Interviewer: How does a nanobody grip a surface where small hydrophobic patches lie among lysines and acidic side chains, which are costly to strip of water? Our target is the DNA primase/nucleoside triphosphatase C-terminal domain-containing protein from Phytophthora parasitica.

The target sequence: MTTASNEGIVNYVNELKESGLNGIVHTESQGQYRVERDIMYQHYQRWCETAGEVPDKRSKFCEKLSKLDKRITFKRYKESGATPYGFFFPIDFNQV

The starting nanobody: DVQLVESGGGLVQAGGSLGLSCAASGTISSINIVGWYRQAPGKQREMVATSFSTGDTDYADSAKGRFTISRDNAKNTVYLQMNSLKPEDTAVYYCNYLILDSNNRYRFYWGQGTQVTVSS

Here is the predicted structure of the unmutated complex.
Amino acid sequence: MTTASNEGIVNYVNELKESGLNGIVHTESQGQYRVERDIMYQHYQRWCETAGEVPDKRSKFCEKLSKLDKRITFKRYKESGATPYGFFFPIDFNQV
Amino acid sequence: DVQLVESGGGLVQAGGSLGLSCAASGTISSINIVGWYRQAPGKQREMVATSFSTGDTDYADSAKGRFTISRDNAKNTVYLQMNSLKPEDTAVYYCNYLILDSNNRYRFYWGQGTQVTVSS
Repeated sequence: MTTASNEGIVNYVNELKESGLNGIVHTESQGQYRVERDIMYQHYQRWCETAGEVPDKRSKFCEKLSKLDKRITFKRYKESGATPYGFFFPIDFNQV
Repeated sequence: DVQLVESGGGLVQAGGSLGLSCAASGTISSINIVGWYRQAPGKQREMVATSFSTGDTDYADSAKGRFTISRDNAKNTVYLQMNSLKPEDTAVYYCNYLILDSNNRYRFYWGQGTQVTVSS
């Protein structure tokens, strides 16, 4: 078993660029797609199991994902009196 | 294609310093992450330092305070300044570039490695 590295999360982002957010619960908001933090992390974890990758812990995943691709942002948003965290993607994230 | 050329390795006494560099050449559209990894005999390759396109850096605990990664995007070159070297730092050091290709996919490139040997 290898030590966690950037390769796993990079491969995950490449898969997102290929498949888009199909199969991930998301909301279109203000011209972007938004995925709630724990939904995103759970999808990443399931992907890692299938791909044979060792997942980063949630805090490290959230840190790395937003640093990996400048078009992905990680921030709080307002929803029904709460301010959850989410990942925001441009609508054309899986386009050239 | 992309070619990486590492330099700066060698033999140094404990407590000394070395500067490594890694220049990328070839067809380069966009460099996102650059980093240094090392592999000592009988051990797994480990991350030493990472520089993100945002300007943020990340270091292994064993390197913090002693090693500094820097990059010159105009020259497509990444550097690793290693100070206060210890025999435990003896390893082959590899540079790693993450480049966004024309199909909007990230692709890894690795150097061939440069030997760093720290004598006690």

Designer: It needs to cover the patches while giving polar groups new partners. Initially, the binder's CDR1 rests on target Leu68, CDR2 meets target Lys60 and Lys67, and CDR3 lies along the target helix bearing Val10 and Lys17. Numbering is sequential along each chain, rather than by an antibody scheme. All structures and outcomes here are computed predictions, not measurements. Each design is compared with the best so far, the parent sequence.

Interviewer: Is p.Asn32Trp/p.Asp56Glu predicted to bind more tightly than the start?

Designer: No, less tightly. In the parent, binder Asn32 hydrogen-bonds to the target's Leu68 backbone, and binder Asp56 pairs with target Lys67. Both replacements are larger, but the variant cannot be placed reliably, so the cause is unclear. The starting sequence stays.

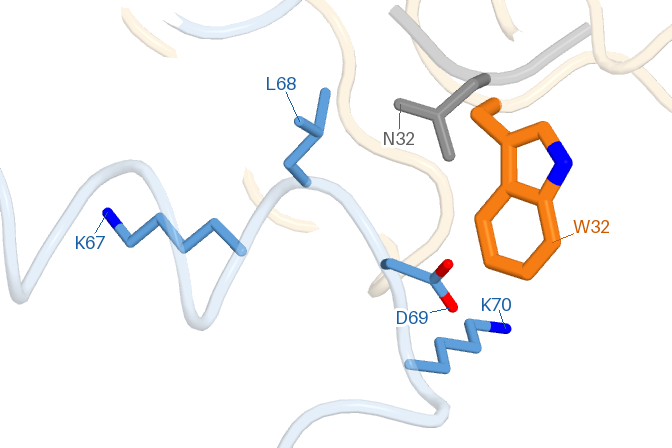
The p.Asn32Trp site, with the old side chain gray, the new one orange, and target Lys67, Leu68, Asp69 and Lys70 blue. Each close-up shows one of several predicted models, with close polar atoms joined by dashes; some don't hold up in repeat predictions, and the text doesn't count them.

Interviewer: Does p.Ile99Leu/p.Arg107Val disrupt association?

Designer: No, predicted association is promoted, and this becomes the parent sequence. Neither CDR3 position touches the target consistently before or after, and binder Asn104 loses a hydrogen bond to target Lys17. The contacts don't explain the gain.

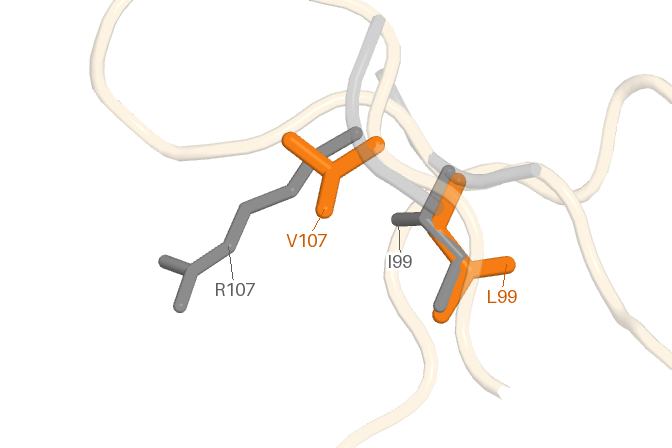
The p.Ile99Leu/p.Arg107Val edits, with no target residue near enough to draw.

Interviewer: Is p.Asp58Tyr beneficial, detrimental or neutral?

Designer: Beneficial in the prediction, so it is kept. This CDR2 residue trades a salt bridge with target Lys60 for packing and a hydrogen bond with target Lys67. Tyrosine suits lysine, offering a ring for its hydrocarbon stem and a hydroxyl for its tip. The binder also shifts, gaining backbone hydrogen bonds to target Thr2, Asn6 and Lys17 while losing other contacts, so the benefit may not be wholly local.

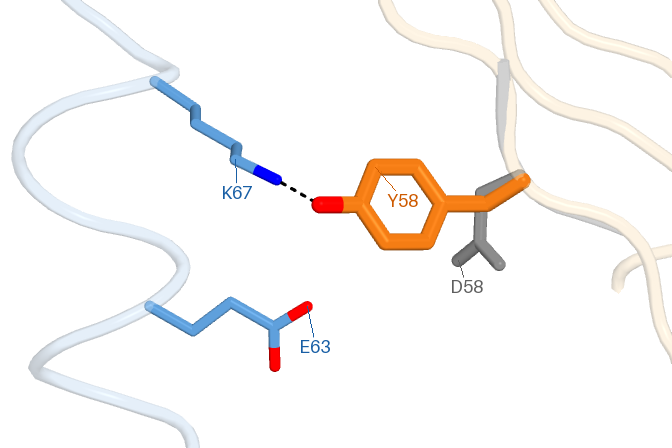
The p.Asp58Tyr edit near target Glu63 and Lys67, with the old binder overlaid on the new pose.

Interviewer: Does p.Phe52His undermine what the parent sequence does well?

Designer: No, it is predicted to keep pace. Histidine preserves this CDR2 position's packing against target Lys67 and adds a hydrogen bond to its backbone. Binder Tyr106 loses its bond to the target's Leu68 backbone, perhaps offsetting that. The edit is not adopted.

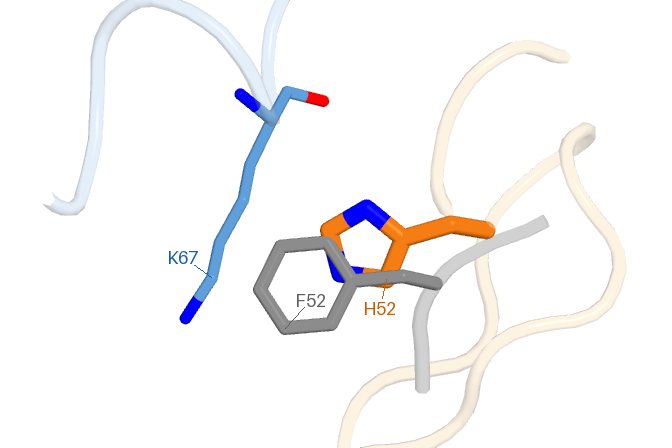
The p.Phe52His edit beside target Lys67.

Interviewer: Does p.Tyr106Arg tighten binding?

Designer: No, predicted binding is far weaker. In the parent's CDR3, Tyr106 lies against target Val13, Lys17 and Asp69, hydrogen-bonding to the last. Arginine gives no dependable binding arrangement. It could in principle pair with that aspartate, but charge apparently cannot replace the ring's fit.

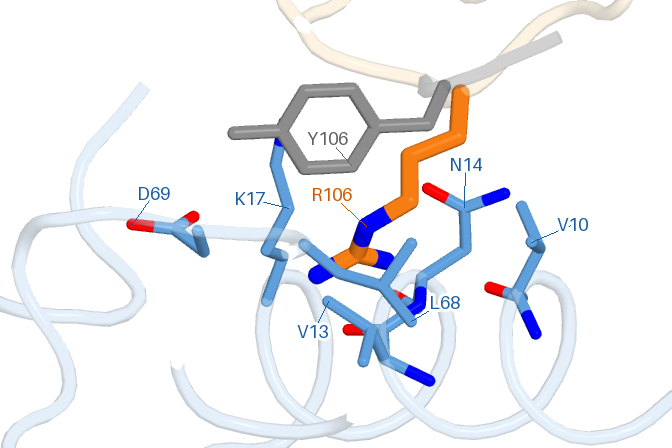
The p.Tyr106Arg variant overlaid on the earlier pose, near target Val13, Lys17 and Asp69.

Interviewer: Is association disrupted by p.Val34Ala/p.Phe52His/p.Phe108Tyr?

Designer: No, modelled association improves, and all three carry forward. Binder His52 again bonds to the target's Lys67 backbone. In CDR3, Tyr108 keeps phenylalanine's backbone bonds to target Ser5 and Asn6 and its packing against target Val10. CDR1 position 34 makes no lasting contact either way. Histidine alone was neutral, but no single edit can be credited.

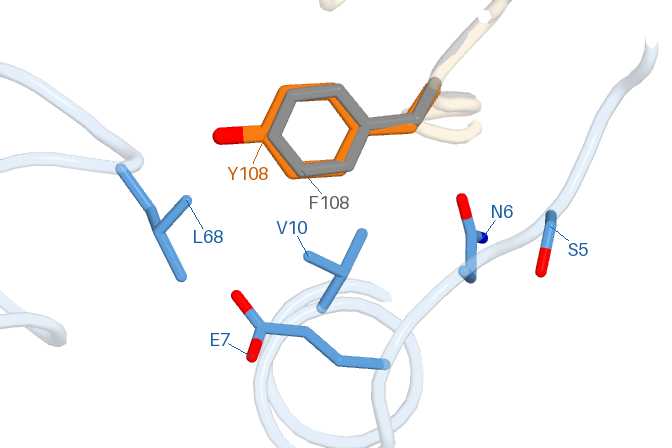
The p.Phe108Tyr edit among target Ser5, Asn6, Glu7 and Val10.

Interviewer: Which label fits p.His52Trp/p.Val107Leu?

Designer: Strongly detrimental, as predicted. Binder Trp52 spreads over target Asn6, Lys67 and Leu68 but lacks histidine's hydrogen bond. Binder Val107 has come to rest against target Ala4, a contact leucine loses as the nanobody shifts. Extra bulk may displace the binder, though either edit could be responsible.

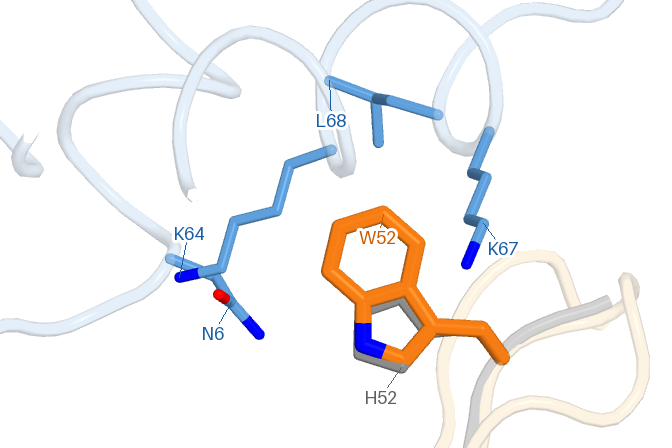
The p.His52Trp edit near target Asn6, Lys67 and Leu68, with the old binder overlaid on the new pose.

Interviewer: Does p.Asn32Trp/p.Val107Gln undermine the parent sequence?

Designer: Yes, severely in the prediction. The parent's Asn32 bonds to the target's Leu68 backbone and its Val107 touches target Ala4, whereas the variant has no trustworthy placement. Both designs with binder Trp32 share that result, which casts suspicion on tryptophan without isolating it.

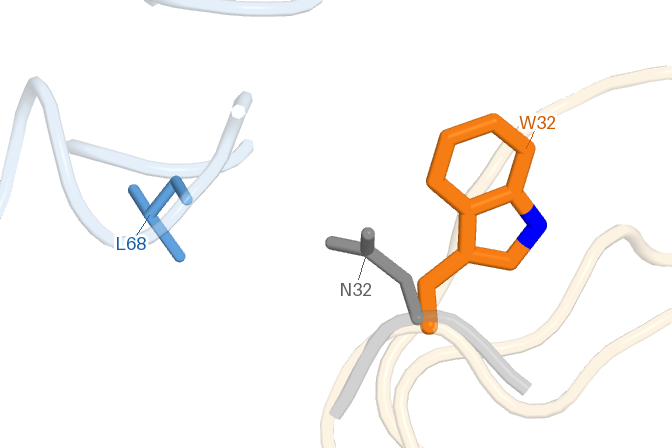
The p.Asn32Trp edit beside target Leu68, with the variant overlaid on the earlier pose.

Interviewer: Does the p.Tyr109Arg variant bind more tightly?

Designer: No, it is expected to bind far less tightly. Tyr109 in CDR3 covers target Thr2 and Ala4, near the N-terminus. With arginine, no convincing complex emerges. A flexible, charged chain is plausibly a poor cover for those small residues.

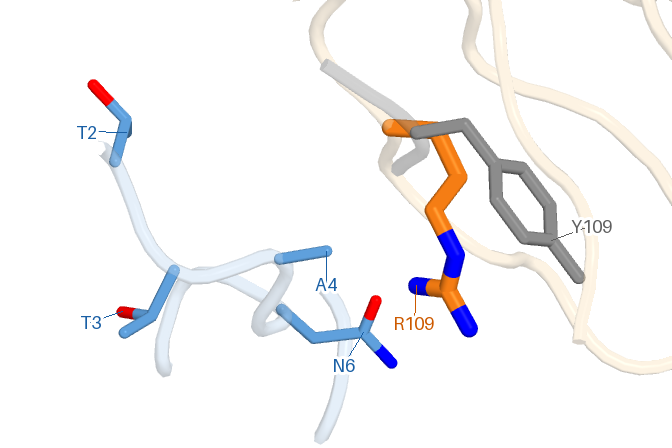
The p.Tyr109Arg edit near target Thr2, Thr3, Ala4 and Asn6.

Interviewer: Does p.Thr54Glu/p.Tyr109Asn disrupt association?

Designer: Yes, predicted association suffers greatly. In CDR2, Glu54 only grazes target Lys70, where threonine packed, and binder Asn109 hardly reaches target Thr2. Binder Tyr108 and Trp110 also lose their backbone pairing with target Ser5 and Thr3. The missing ring may support that pairing, but the edits aren't separated.

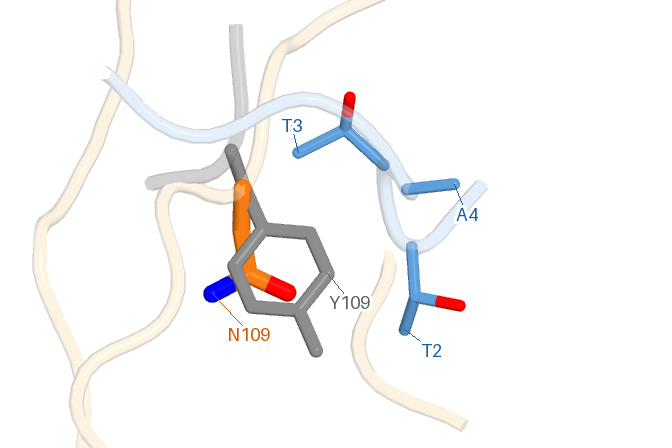
The p.Tyr109Asn edit beside target Thr2, Thr3 and Ala4.

Interviewer: How would you label p.Thr54Asp?

Designer: Beneficial, by prediction, and it joins the parent sequence. Binder Asp54 keeps the packing against target Lys70 and adds a salt bridge. The same lysine gains a salt bridge from binder Asp56 and a hydrogen bond from binder Tyr58. A short acidic side chain seems to help gather CDR2 around this positive charge.

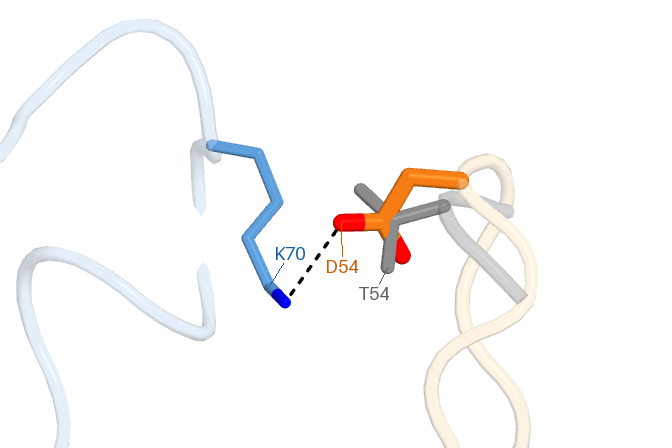
The p.Thr54Asp edit beside target Lys70.

Interviewer: Does p.Tyr109His undermine that parent?

Designer: Yes, the computed setback is large. Histidine gives up the packing against target Thr2 and Ala4. Binder framework residue Leu4 also loses target Thr2, and binder Asp54 loses its salt bridge. Aromaticity alone seems insufficient, since this smaller, more polar ring doesn't stay engaged.

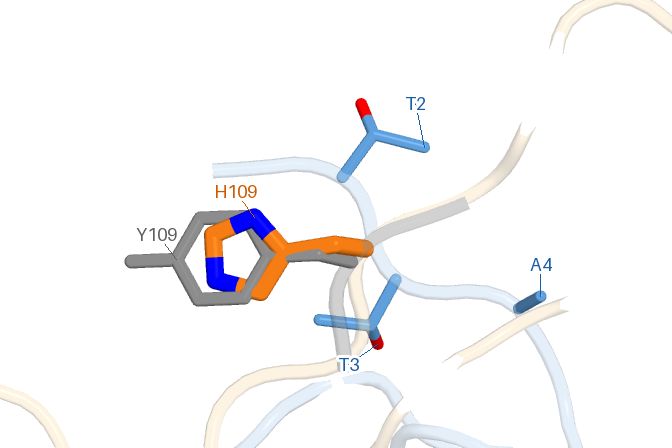
The p.Tyr109His edit near target Thr2, Thr3 and Ala4.

Interviewer: Is binding tighter with p.Asp56Gly/p.Tyr106Ser?

Designer: No, it is predicted to be much weaker. Glycine removes a carboxylate paired with target Lys70, and serine removes the ring lying against target Val13, Lys17 and Asp69. Either loss could matter, and the modelled complex is too uncertain to say more.

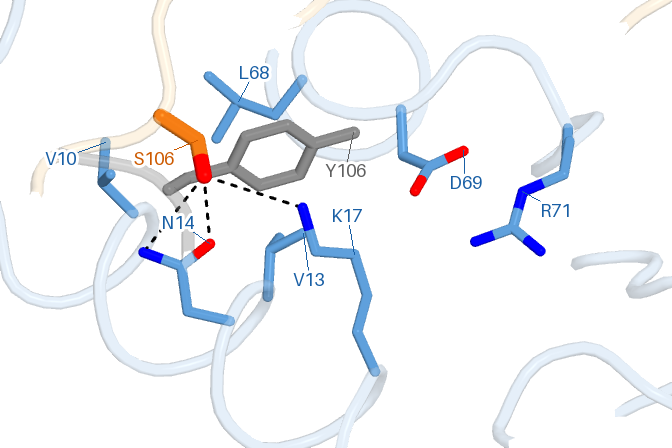
The p.Tyr106Ser edit among target Val13, Asn14, Lys17, Leu68 and Asp69.

Interviewer: Does p.Tyr58Asn/p.Tyr108Leu/p.Tyr109Phe interfere with association?

Designer: Yes, modelled association is badly disrupted. All three replacements merely brush the target, and binder position 108 loses its backbone bonds. Binder Asn32 and His52 also lose their hydrogen bonds to the target backbone. With three tyrosines replaced together, this widespread loosening cannot be assigned to one.

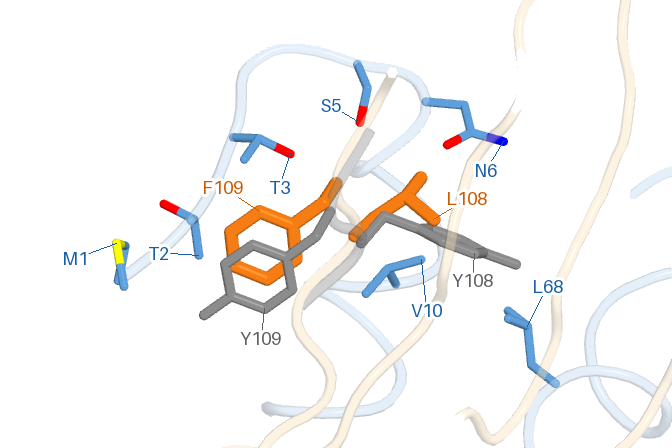
The p.Tyr108Leu/p.Tyr109Phe edits near target Thr2, Thr3, Ser5, Asn6 and Val10.

Interviewer: Beneficial, detrimental or neutral for p.Tyr108Gln?

Designer: Predicted to be beneficial, and it is carried forward. Glutamine retains the backbone bonds to target Ser5 and Asn6 and the contact with target Val10. It adds packing against target Asn6 and Glu7, and hydrogen-bonds to both the side chain and backbone of that glutamate. Its amide probably satisfies polar groups that the rings left unused.

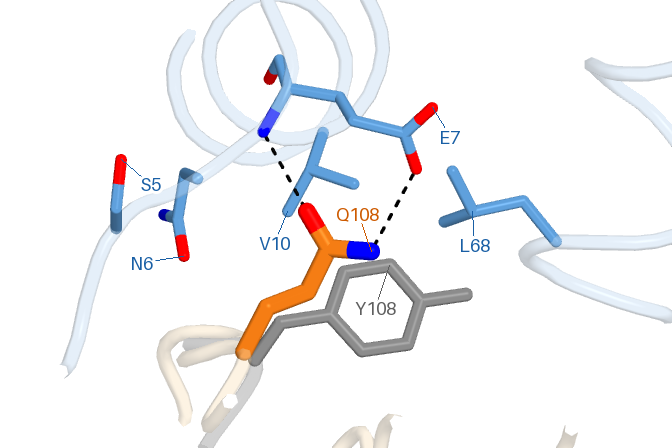
The p.Tyr108Gln edit among target Ser5, Asn6, Glu7 and Val10.

Interviewer: Does p.Val107Leu on its own undermine the parent sequence?

Designer: Yes, heavily, according to the prediction. Leucine packs against target Ala4, which valine now only skims. However, binder Leu4 and Trp110 lose their backbone hydrogen bonds to target Thr2 and Thr3. The longer side chain may nudge the target's N-terminal segment out of alignment, costing more than the new contact supplies.

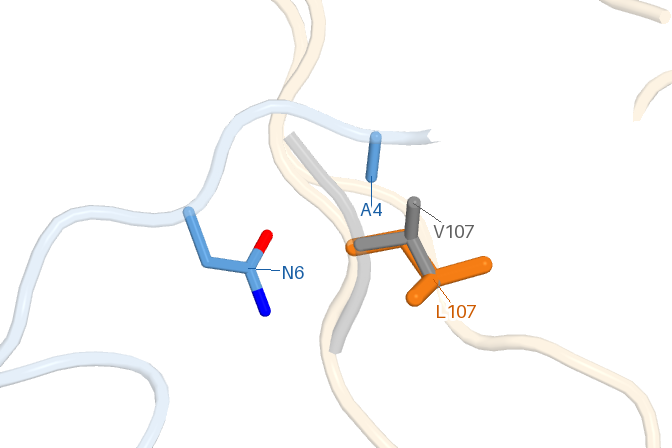
The p.Val107Leu edit beside target Ala4 and Asn6.

Interviewer: Does p.Asn104Leu/p.Gln108Asn bind more tightly?

Designer: No, far less tightly in the model. In CDR3, Leu104 exchanges a backbone bond to target Lys17 for packing against target Val96 and Gln95. Binder Asn108 loses glutamine's hydrogen bonds and scarcely reaches target Glu7 and Val10. Being one methylene shorter may matter, but the second edit and a shift of the whole binder cloud that inference.

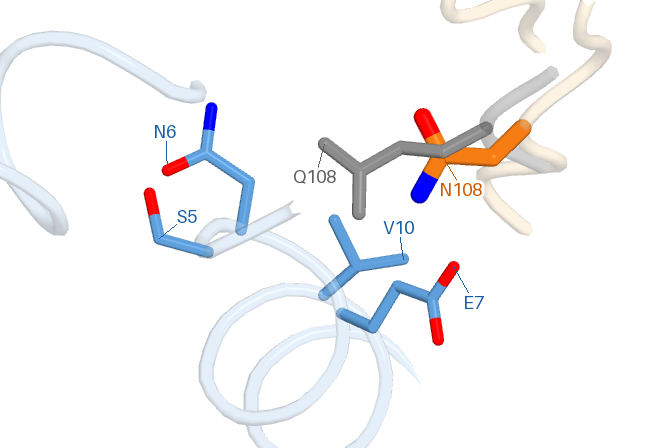
The p.Gln108Asn edit near target Ser5, Asn6, Glu7 and Val10.

Interviewer: Does p.Tyr106Trp disrupt association?

Designer: Yes, predicted association drops sharply. Tryptophan touches target Val10 and bonds to the target's Leu68 backbone, but forfeits tyrosine's packing against target Val13, Lys17, Leu68 and Asp69, along with the bond to that aspartate. Together with arginine and serine, it suggests a site that needs tyrosine's particular shape and hydroxyl.

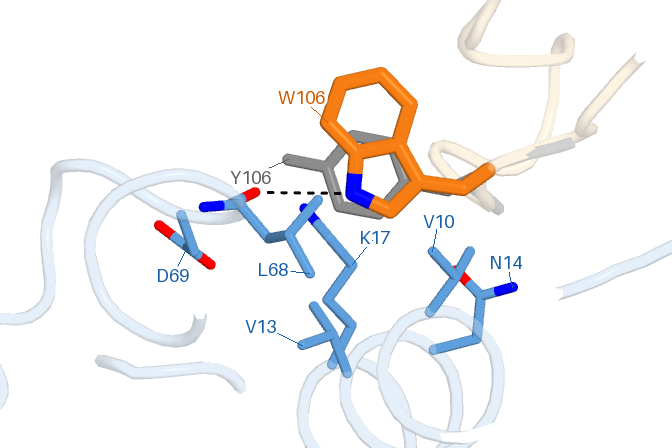
The p.Tyr106Trp edit among target Val10, Val13, Lys17, Leu68 and Asp69.

Interviewer: What label does p.Ile33Val/p.Tyr109Thr get?

Designer: Highly detrimental in the prediction. Both side chains shrink, leaving CDR1's Val33 with only a glancing contact to target Leu68, and binder Thr109 with little hold on target Ala4. Backbone bonds from the binder to target Thr2 and Ser5 also disappear. Lost reach at either position could account for it.

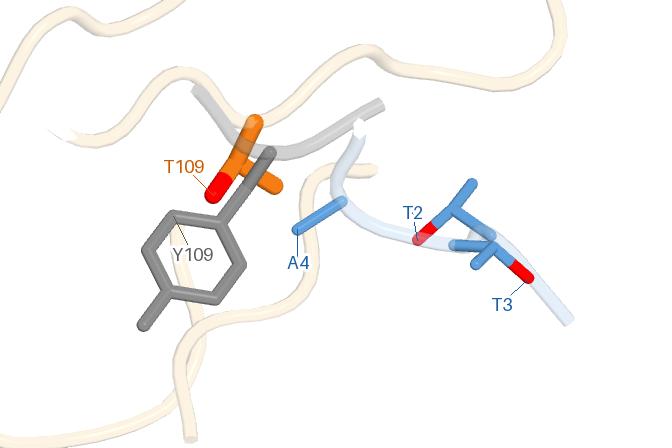
The p.Tyr109Thr edit beside target Thr2, Thr3 and Ala4.

Interviewer: Which design is best overall?

Designer: The one produced by p.Tyr108Gln. Relative to the start, it carries p.Val34Ala/p.Phe52His/p.Thr54Asp/p.Asp58Tyr/p.Ile99Leu/p.Arg107Val/p.Phe108Gln. It is predicted to be far better than the starting nanobody, and its interface is modelled with confidence.

Its sequence: DVQLVESGGGLVQAGGSLGLSCAASGTISSINIAGWYRQAPGKQREMVATSHSDGDTYYADSAKGRFTISRDNAKNTVYLQMNSLKPEDTAVYYCNYLLLDSNNRYVQYWGQGTQVTVSS

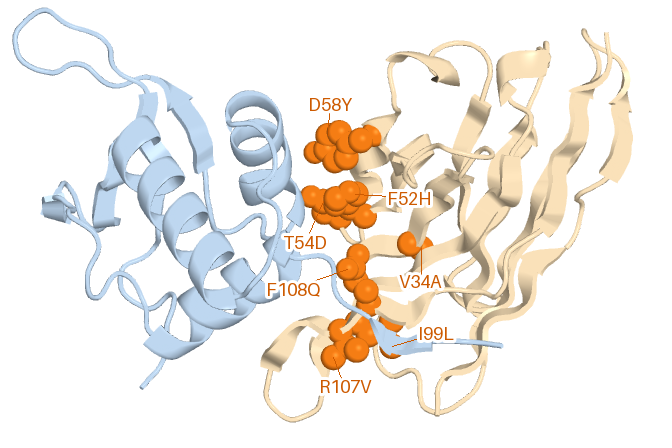
The final complex, with the target pale blue, the binder pale orange, and side chains that differ from the start as orange spheres.

Interviewer: What does this target want from a binder?

Designer: In CDR3, the predictions favor Tyr106 seated between target Val13, Lys17 and Asp69, Gln108 reaching target Glu7, and Tyr109 covering target Thr2 and Ala4, with a compact valine at binder position 107. In CDR2, they favor Tyr58 against target Lys67 and Lys70, and short acids at 54 and 56 paired with the latter. A modest ring, histidine or phenylalanine, suits binder position 52.

They argue against replacing binder Tyr106 or Tyr109, or lengthening binder Val107. Less certainly, because those edits come in combinations, they disfavor tryptophan at binder positions 32 and 52. Above all, they favor preserving the backbone hydrogen bonds along the target's N-terminal segment, since extra packing that comes at their expense repeatedly accompanies a worse prediction.